# Designing a minibinder against a DUF3467 protein

The surface this binder covers is a stretch of exposed β-strands and neighbouring loops on a DUF3467 domain-containing protein from Planctomycetota. All structures and outcomes here come from computation: they are plausible predictions that no experiment has checked.

Target: MTDANAADSSAQRPQQQQQQQRMSIRIDESHMATAYANTIRTTTTLDEVVLDFGLNMPTSAEGEPPTAVFTVGARVVLNWSGAKRLAASLARVVQAHEAQHGEIPV

Starting binder, 73 residues: SWADVSAEDLRRRLAEVAPNKDVKVEILGQSEDSLTLGITLRDKRTGQEEVWLIGLSRGDEAWLEAFIESQRN

A model of the two together, with the target as the first chain:
Amino acid sequence: MTDANAADSSAQRPQQQQQQQRMSIRIDESHMATAYANTIRTTTTLDEVVLDFGLNMPTSAEGEPPTAVFTVGARVVLNWSGAKRLAASLARVVQAHEAQHGEIPV
Amino acid sequence: SWADVSAEDLRRRLAEVAPNKDVKVEILGQSEDSLTLGITLRDKRTGQEEVWLIGLSRGDEAWLEAFIESQRN
């Protein structure tokens, strides 16, 4: 069934662009920053799961005691339901990838 | 080399410096050049957990040593 509700033939022909945009989802990346993370720190409260995506960095100060620096690039806070959904979503995506491309080494 | 790292050795070292925590260490990936760790630190008094998924490459040895010492208390 192509656009069968397009019995409005005039609207159908000129509105291929309009049809694409009426009930569409727009992904707005204009305020996004991209962060690389080699380490994830997860902390929890009764109500929330806090995900810190960041980089472990060596200390730079010579002559001082070494300090483990974890530079957080992004903090995401989810309620427990959101965290549960994220876990399931990631598992599904990884499983689909491995089905196509073989087991991912960790 | 990261290939020789033992999860039980890391767990013991963390438990020693942080006696107020229950410590779990999982090696999630391990080769000569890389180590992926899951480390769970659970406060014995409150039960609250801090979970780290740590990716380490060649040259990160000092970071891991400093991380372990930073958990002291």

The binder's third strand pairs with the target strand running from N38 to T42, while its second helix rests near target T67, A68 and V69. Each round makes replacements in the working design, the best binder so far, and is compared with it.

## Round 1: W52I, L53D and G55H

In the binder's third strand, W52 packs against target T39, R41 and F70, while L53 and G55 pair with the backbone of target I40 and N38. True or false: these replacements strengthen binding.

False; predicted binding gets much weaker, and no reliable pose emerges. Losing the broad tryptophan ring or crowding the glycine's place could each disrupt the pairing.

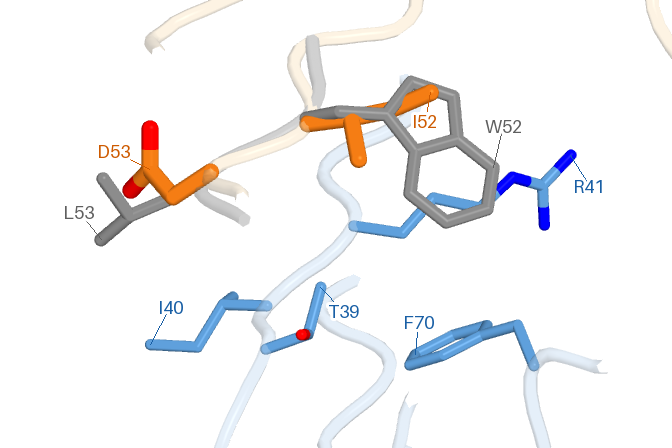
W52I and L53D near target T39, I40, R41 and F70, with old side chains gray, new ones orange and target residues blue. In every panel, a dashed line is a polar contact in that particular model; the description keeps to bonds found in a majority of the models.

## Round 2: L28V and F67Q

Binder L28, in the first strand, grazes target V106; F67, in the second helix, grazes target A68. Would this variant hurt the binder's grip?

Yes, it is predicted to weaken binding greatly, leaving the pose uncertain. Such faint contacts explain little, though F67 may support the binder's own fold.

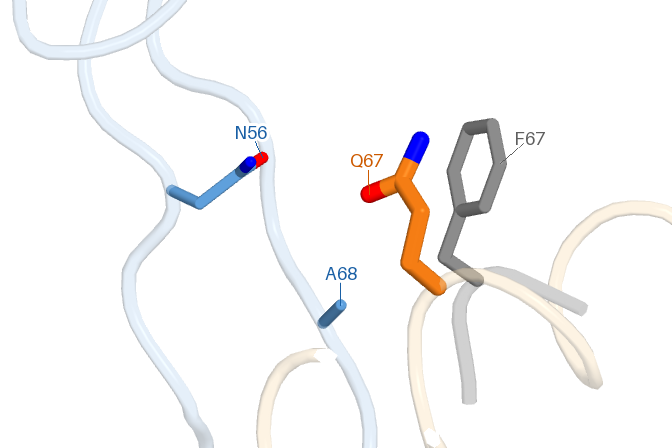
F67Q beside target N56 and A68.

## Round 3: L53M and W63L

Binder L53 lies against target I40. W63, in the second helix, packs on target N56 and A68 and hydrogen-bonds to the backbone of V69. Are these replacements likely to strengthen binding?

No, they probably weaken it severely, and no dependable complex appears. Leucine lacks tryptophan's broad face and hydrogen-bond donor, a plausible cause, though L53M may contribute.

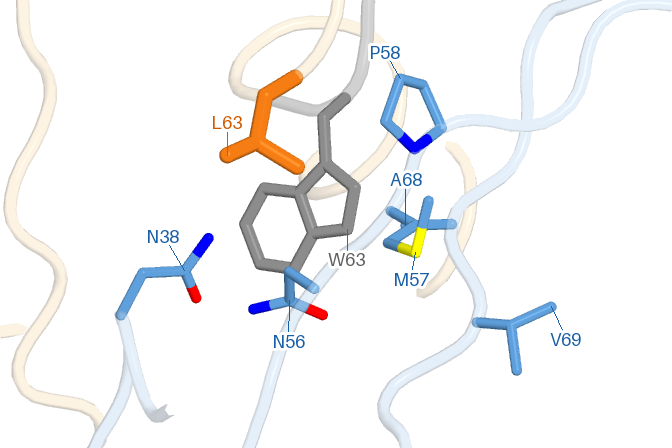
W63L among target N56, P58, A68 and V69.

## Round 4: E50D and F67L

Binder E50, in the third strand, forms a salt bridge with target R41 and packs on R41 and T43. F67 lightly touches target A68. Can you tell whether this pair damages the interface?

Yes, binding likely suffers badly, with no trustworthy pose. Aspartate keeps the charge but has less reach, and leucine removes an aromatic ring; either could matter.

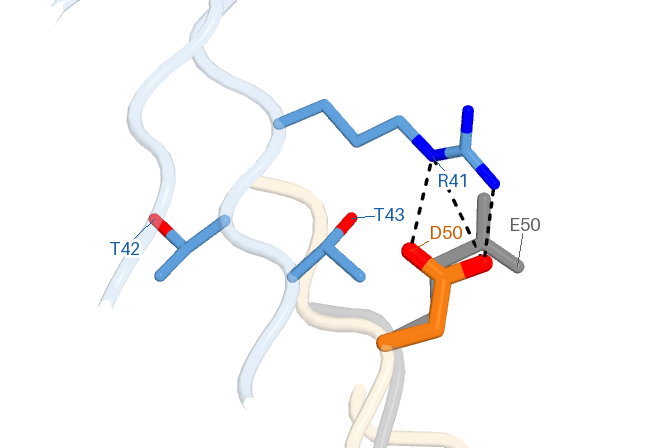
E50D beside target R41, T42 and T43.

## Round 5: G29V and W52Y

Binder G29, in the first strand, brushes target V106, and W52 covers target T39, R41 and F70. Keep or toss these replacements, binding-wise?

Toss; predicted binding worsens sharply and the placement becomes unreliable. Tyrosine may cover that patch less well, or valine may strain the backbone.

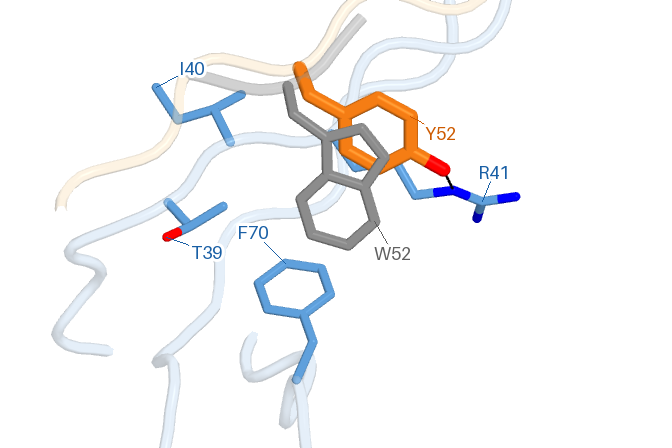
W52Y beside target T39, R41 and F70.

## Round 6: L28Q and Q30N

Both first-strand binder residues make only glancing contact with target V106. True or false: this pair strengthens binding.

False; predicted binding is essentially unchanged. Q28 still grazes target V106, while N30 has no lasting contact. Binder E49 gains a hydrogen bond to target T44, and L53 stops packing on target I40. These edge positions appear to contribute little, and the starting binder remains the working design.

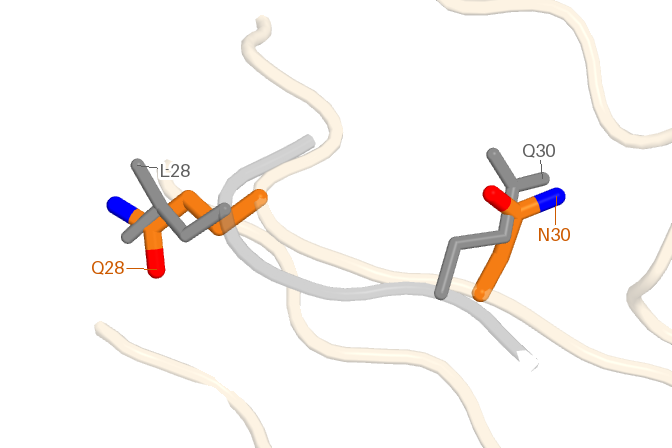
L28Q and Q30N, with no target residue near enough to draw.

## Round 7: W52Y and W63F

Binder W52 rests on target T39, R41 and F70, and W63 on target N56, A68 and V69. Would this variant hurt the grip?

Yes, it is expected to weaken binding drastically, with no convincing pose. Both rings shrink, and phenylalanine cannot donate a hydrogen bond, so being aromatic may not be enough.

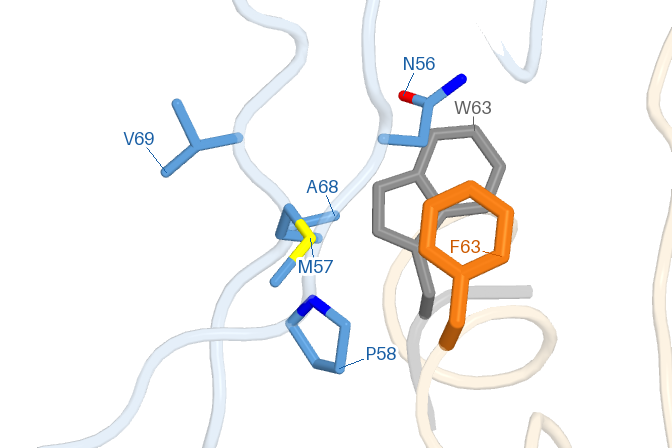
W63F near target N56, A68 and V69.

## Round 8: Q30D and E50G

Binder Q30 skims target V106, while E50 reaches target R41 and T43. Are these replacements likely to strengthen binding?

No, they probably weaken it greatly, and the complex is poorly defined. Glycine removes all side-chain packing and tends to destabilize strands, making it the likelier culprit.

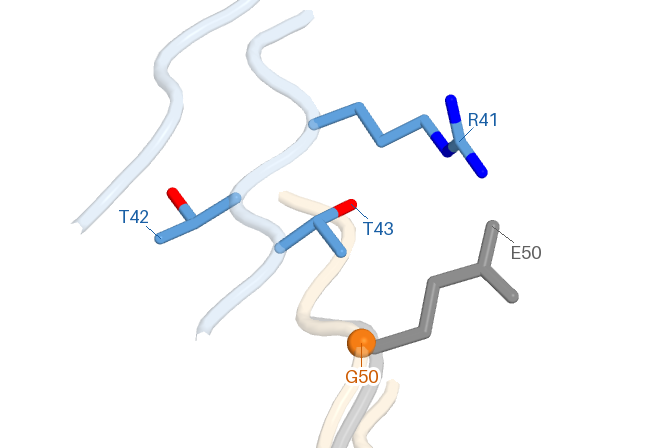
E50G beside target R41, T42 and T43.

## Round 9: I54T and A66G

Binder I54, in the third strand, packs on target T39; A66, in the second helix, packs on target T67 and A68. Does this pair damage the interface?

No, it likely benefits binding, and both replacements enter the working design. T54 keeps the packing and hydrogen-bonds to target T39 and N56, while G66 only brushes the target's loop. Binder W63 gains packing on target P58, although G55 loses its hydrogen bonds. Threonine's hydroxyl plausibly suits this polar patch, but its effect cannot be separated from glycine's.

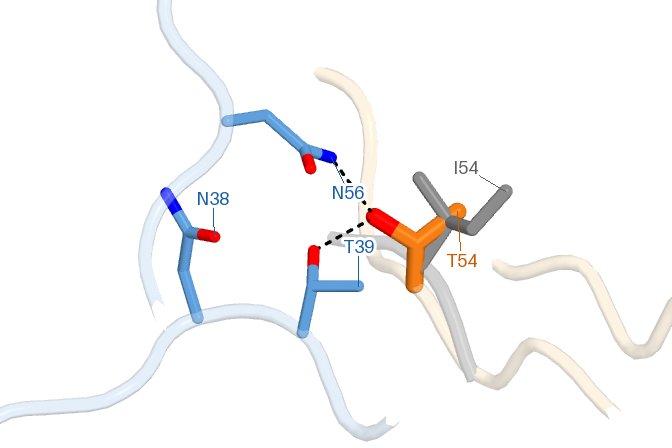
I54T beside target N38, T39 and N56.

## Round 10: E65D and G66E

In the binder's second helix, E65 packs on target P66, and G66 grazes target P66 and A68. Keep or toss?

Toss; modelled binding worsens. D65 loses its contact, E66 packs on target P66, T67 and A68, and binder W63 loses packing on target M57. The larger residue at 66 may nudge the helix out of place despite touching more of the target.

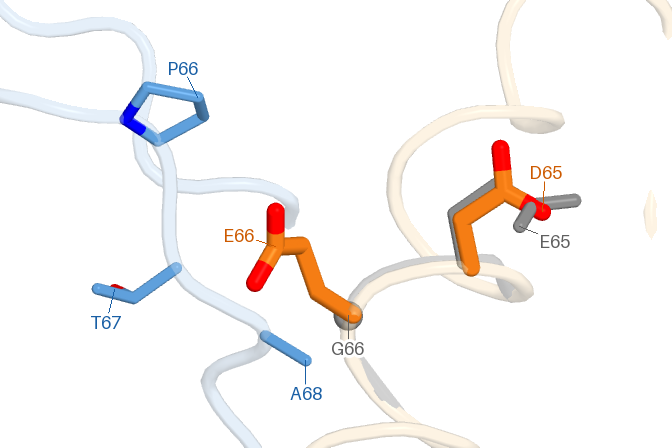
G66E and E65D near target P66, T67 and A68.

## Round 11: L53N and D60Y

Binder L53 now meets target I40 only through its backbone, and loop residue D60 has no stable target contact. True or false: these replacements strengthen binding.

True, predicted binding improves, and both are carried forward. N53 preserves the backbone pairing, while Y60 packs on target N56, M57 and P58. Binder W63 trades packing on target M57 and P58 for a hydrogen bond to N56, and binder Q48 and E49 gain contacts with target T45 and T44. The tyrosine's added surface is a likely, though unproven, explanation.

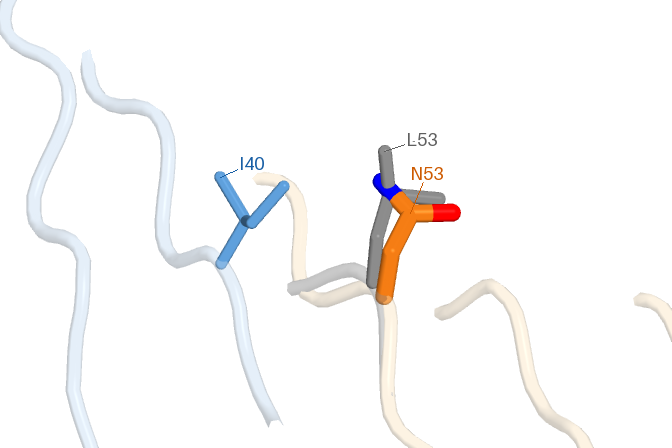
L53N beside target I40.

## Round 12: E49F, Y60N and F67Y

Binder E49, in the third strand, pairs with target T44; Y60 covers target N56, M57 and P58; F67 grazes target A68. Would this variant hurt the grip?

Yes, it would greatly weaken predicted binding. F49 keeps the pairing and adds packing on target T44, and Y67 still grazes A68, but N60 merely brushes P58. Losing the loop's ring probably costs much, though F67Y may share the blame.

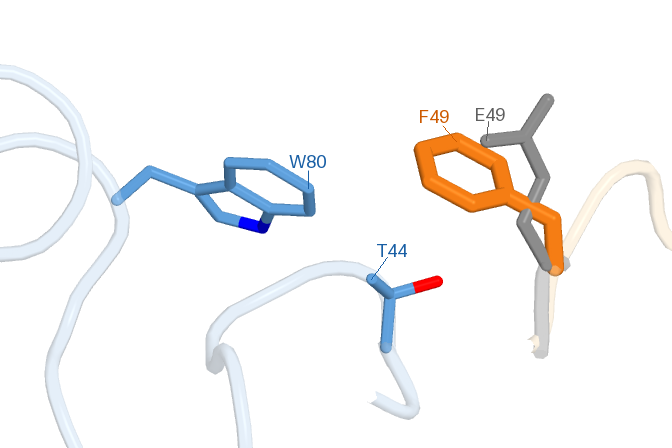
E49F near target T44 and W80.

## Round 13: L56F and F67Y

Binder L56, in the third strand, lightly touches target N56, as F67 does target A68. Is this pair likely to strengthen binding?

No, it probably weakens it severely, leaving no credible pose. The old contacts do not explain this; larger side chains might disturb the binder's own packing.

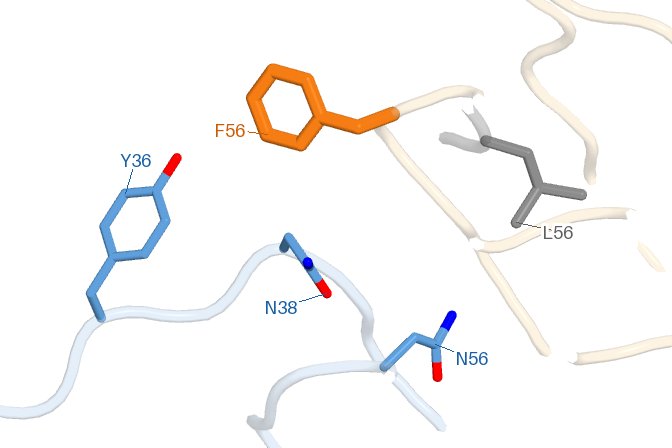
L56F, laid onto the earlier design's pose, near target Y36, N38 and N56.

## Round 14: T54R and G66A

Binder T54 hydrogen-bonds to target T39 and N56, while G66 skims target P66, T67 and A68. Do these replacements damage the interface?

Yes, binding likely suffers heavily, and the pose becomes uncertain. The starting binder accommodated alanine at 66, so suspicion falls on arginine, which may be too long for threonine's place.

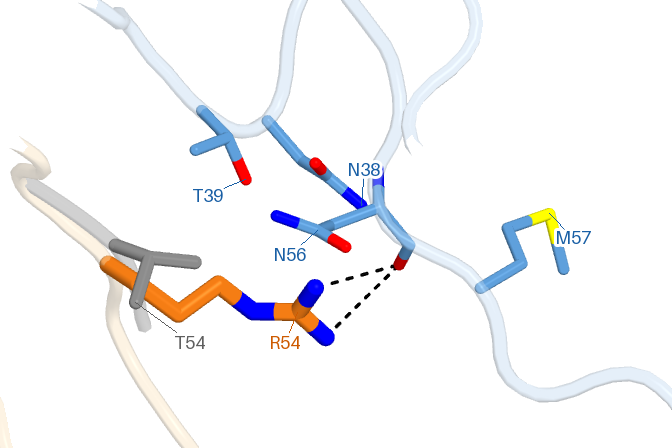
T54R among target N38, T39, N56 and M57.

## Round 15: E49Y, L56D and E65Q

Binder E49 pairs with target T44, L56 brushes target N56, and E65 rests on target P66. Keep or toss?

Toss; computed binding worsens greatly, with no settled placement. A charge replacing leucine could destabilize the binder's sheet, but three simultaneous changes leave the cause open.

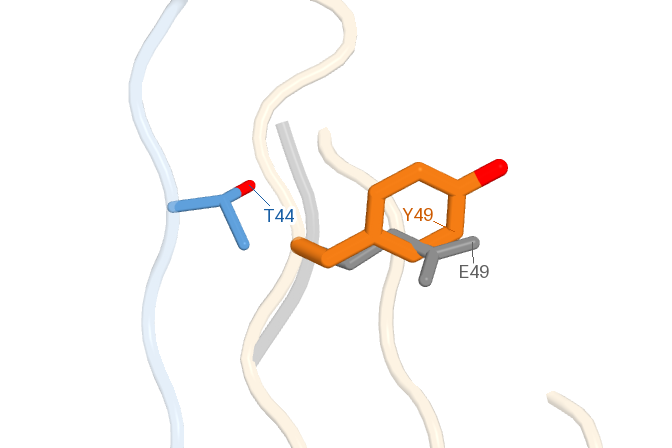
E49Y beside target T44.

## Round 16: E49I and E50R

Binder E49 bonds to target T44 through its backbone, and E50 forms the salt bridge with target R41. True or false: this pair strengthens binding.

False; predicted binding stays about level, and the working design stands. I49 keeps the pairing, and binder Q48 shifts from target T45 to T43. R50 brings a like charge near target R41, yet packs on it and hydrogen-bonds to T43. Reach may therefore matter more than charge here.

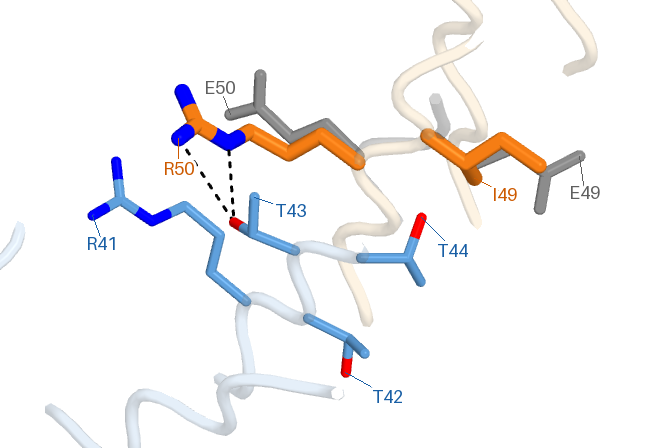
E50R and E49I along target R41, T42, T43 and T44.

## Round 17: V51I and E65V

Binder V51, in the third strand, pairs with target T42, and E65 packs on target P66. Would this variant hurt the grip?

No, predicted binding should hold steady, and neither replacement is adopted. I51 keeps the backbone pairing, while V65 loses the proline contact, which therefore seems dispensable.

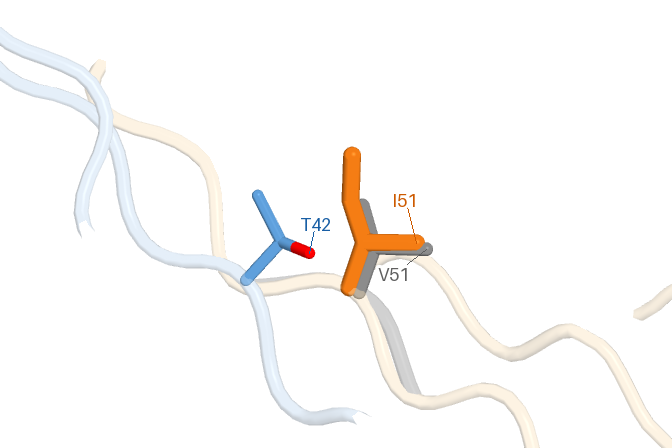
V51I beside target T42.

## Round 18: T36S and W52Y

Binder T36, in the second strand, packs on target V106; W52 spans target T39, R41 and F70. Are these replacements likely to strengthen binding?

No, they probably weaken it greatly. S36 retains its contact. Y52 packs on and hydrogen-bonds to target R41, but loses T39 and F70. Binder Q48 and E49 also lose target T45 and T44, though W63 regains M57. The smaller ring seems unable to span the patch, consistent with both earlier W52Y variants.

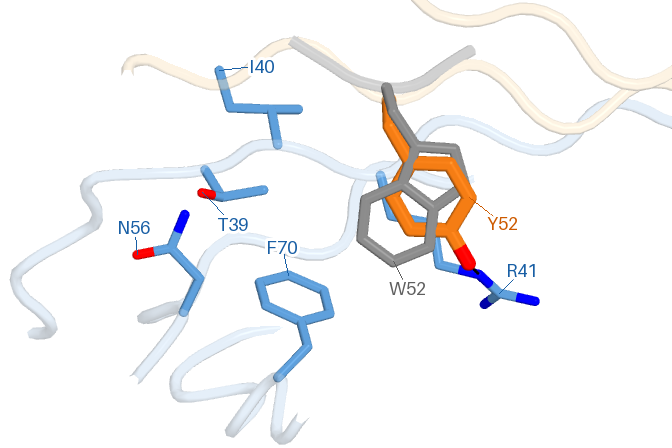
W52Y near target T39, R41 and F70.

## Round 19: G38L, L41F and E49Y

Binder G38 and L41, in the second strand, make no lasting target contact, while E49 pairs with target T44. Do these replacements damage the interface?

No, they likely benefit binding, and all three are kept. Y49 preserves the pairing, and L38 and F41 stay clear of the target. The contacts do not explain the gain; these strand-friendly residues may steady the binder's sheet.

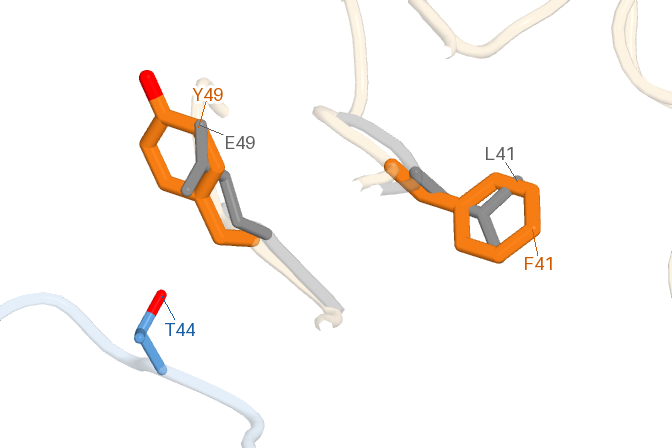
E49Y and L41F, with target T44.

## What this target wants from a binder

The best design comes from round 19 and carries G38L, L41F, E49Y, L53N, I54T, D60Y and A66G. Its modelled interface is confident, and its predicted binding is far better than at the start.

Final binder: SWADVSAEDLRRRLAEVAPNKDVKVEILGQSEDSLTLLITFRDKRTGQYEVWNTGLSRGYEAWLEGFIESQRN

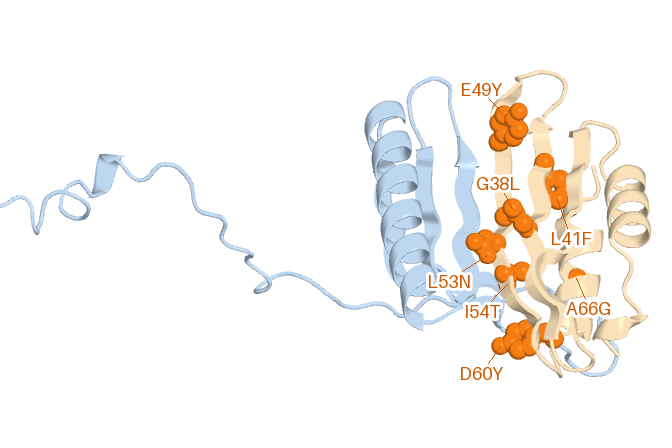
The final complex, with the target pale blue, the binder pale orange and side chains that differ from the start as orange spheres.

The predictions favor a binder strand whose positions 49, 51 and 53 pair with target T44, T42 and I40. These bonds use the backbone, so the side chains have some freedom. Along that strand, the favored choices are a long side chain at 50 beside target R41, tryptophan at 52 across T39, R41 and F70, and a compact, polar threonine at 54 between T39 and N56.

Beyond the strand, the predictions favor tyrosine at binder 60 against target N56 and P58, tryptophan at 63 against N56, A68 and V69, and a small residue at 66.

They argue against shrinking either tryptophan, shortening binder 50, putting a long side chain at 54, or disturbing binder L56 and F67 despite their faint contacts. Because every round combines replacements, each single-position lesson remains an inference.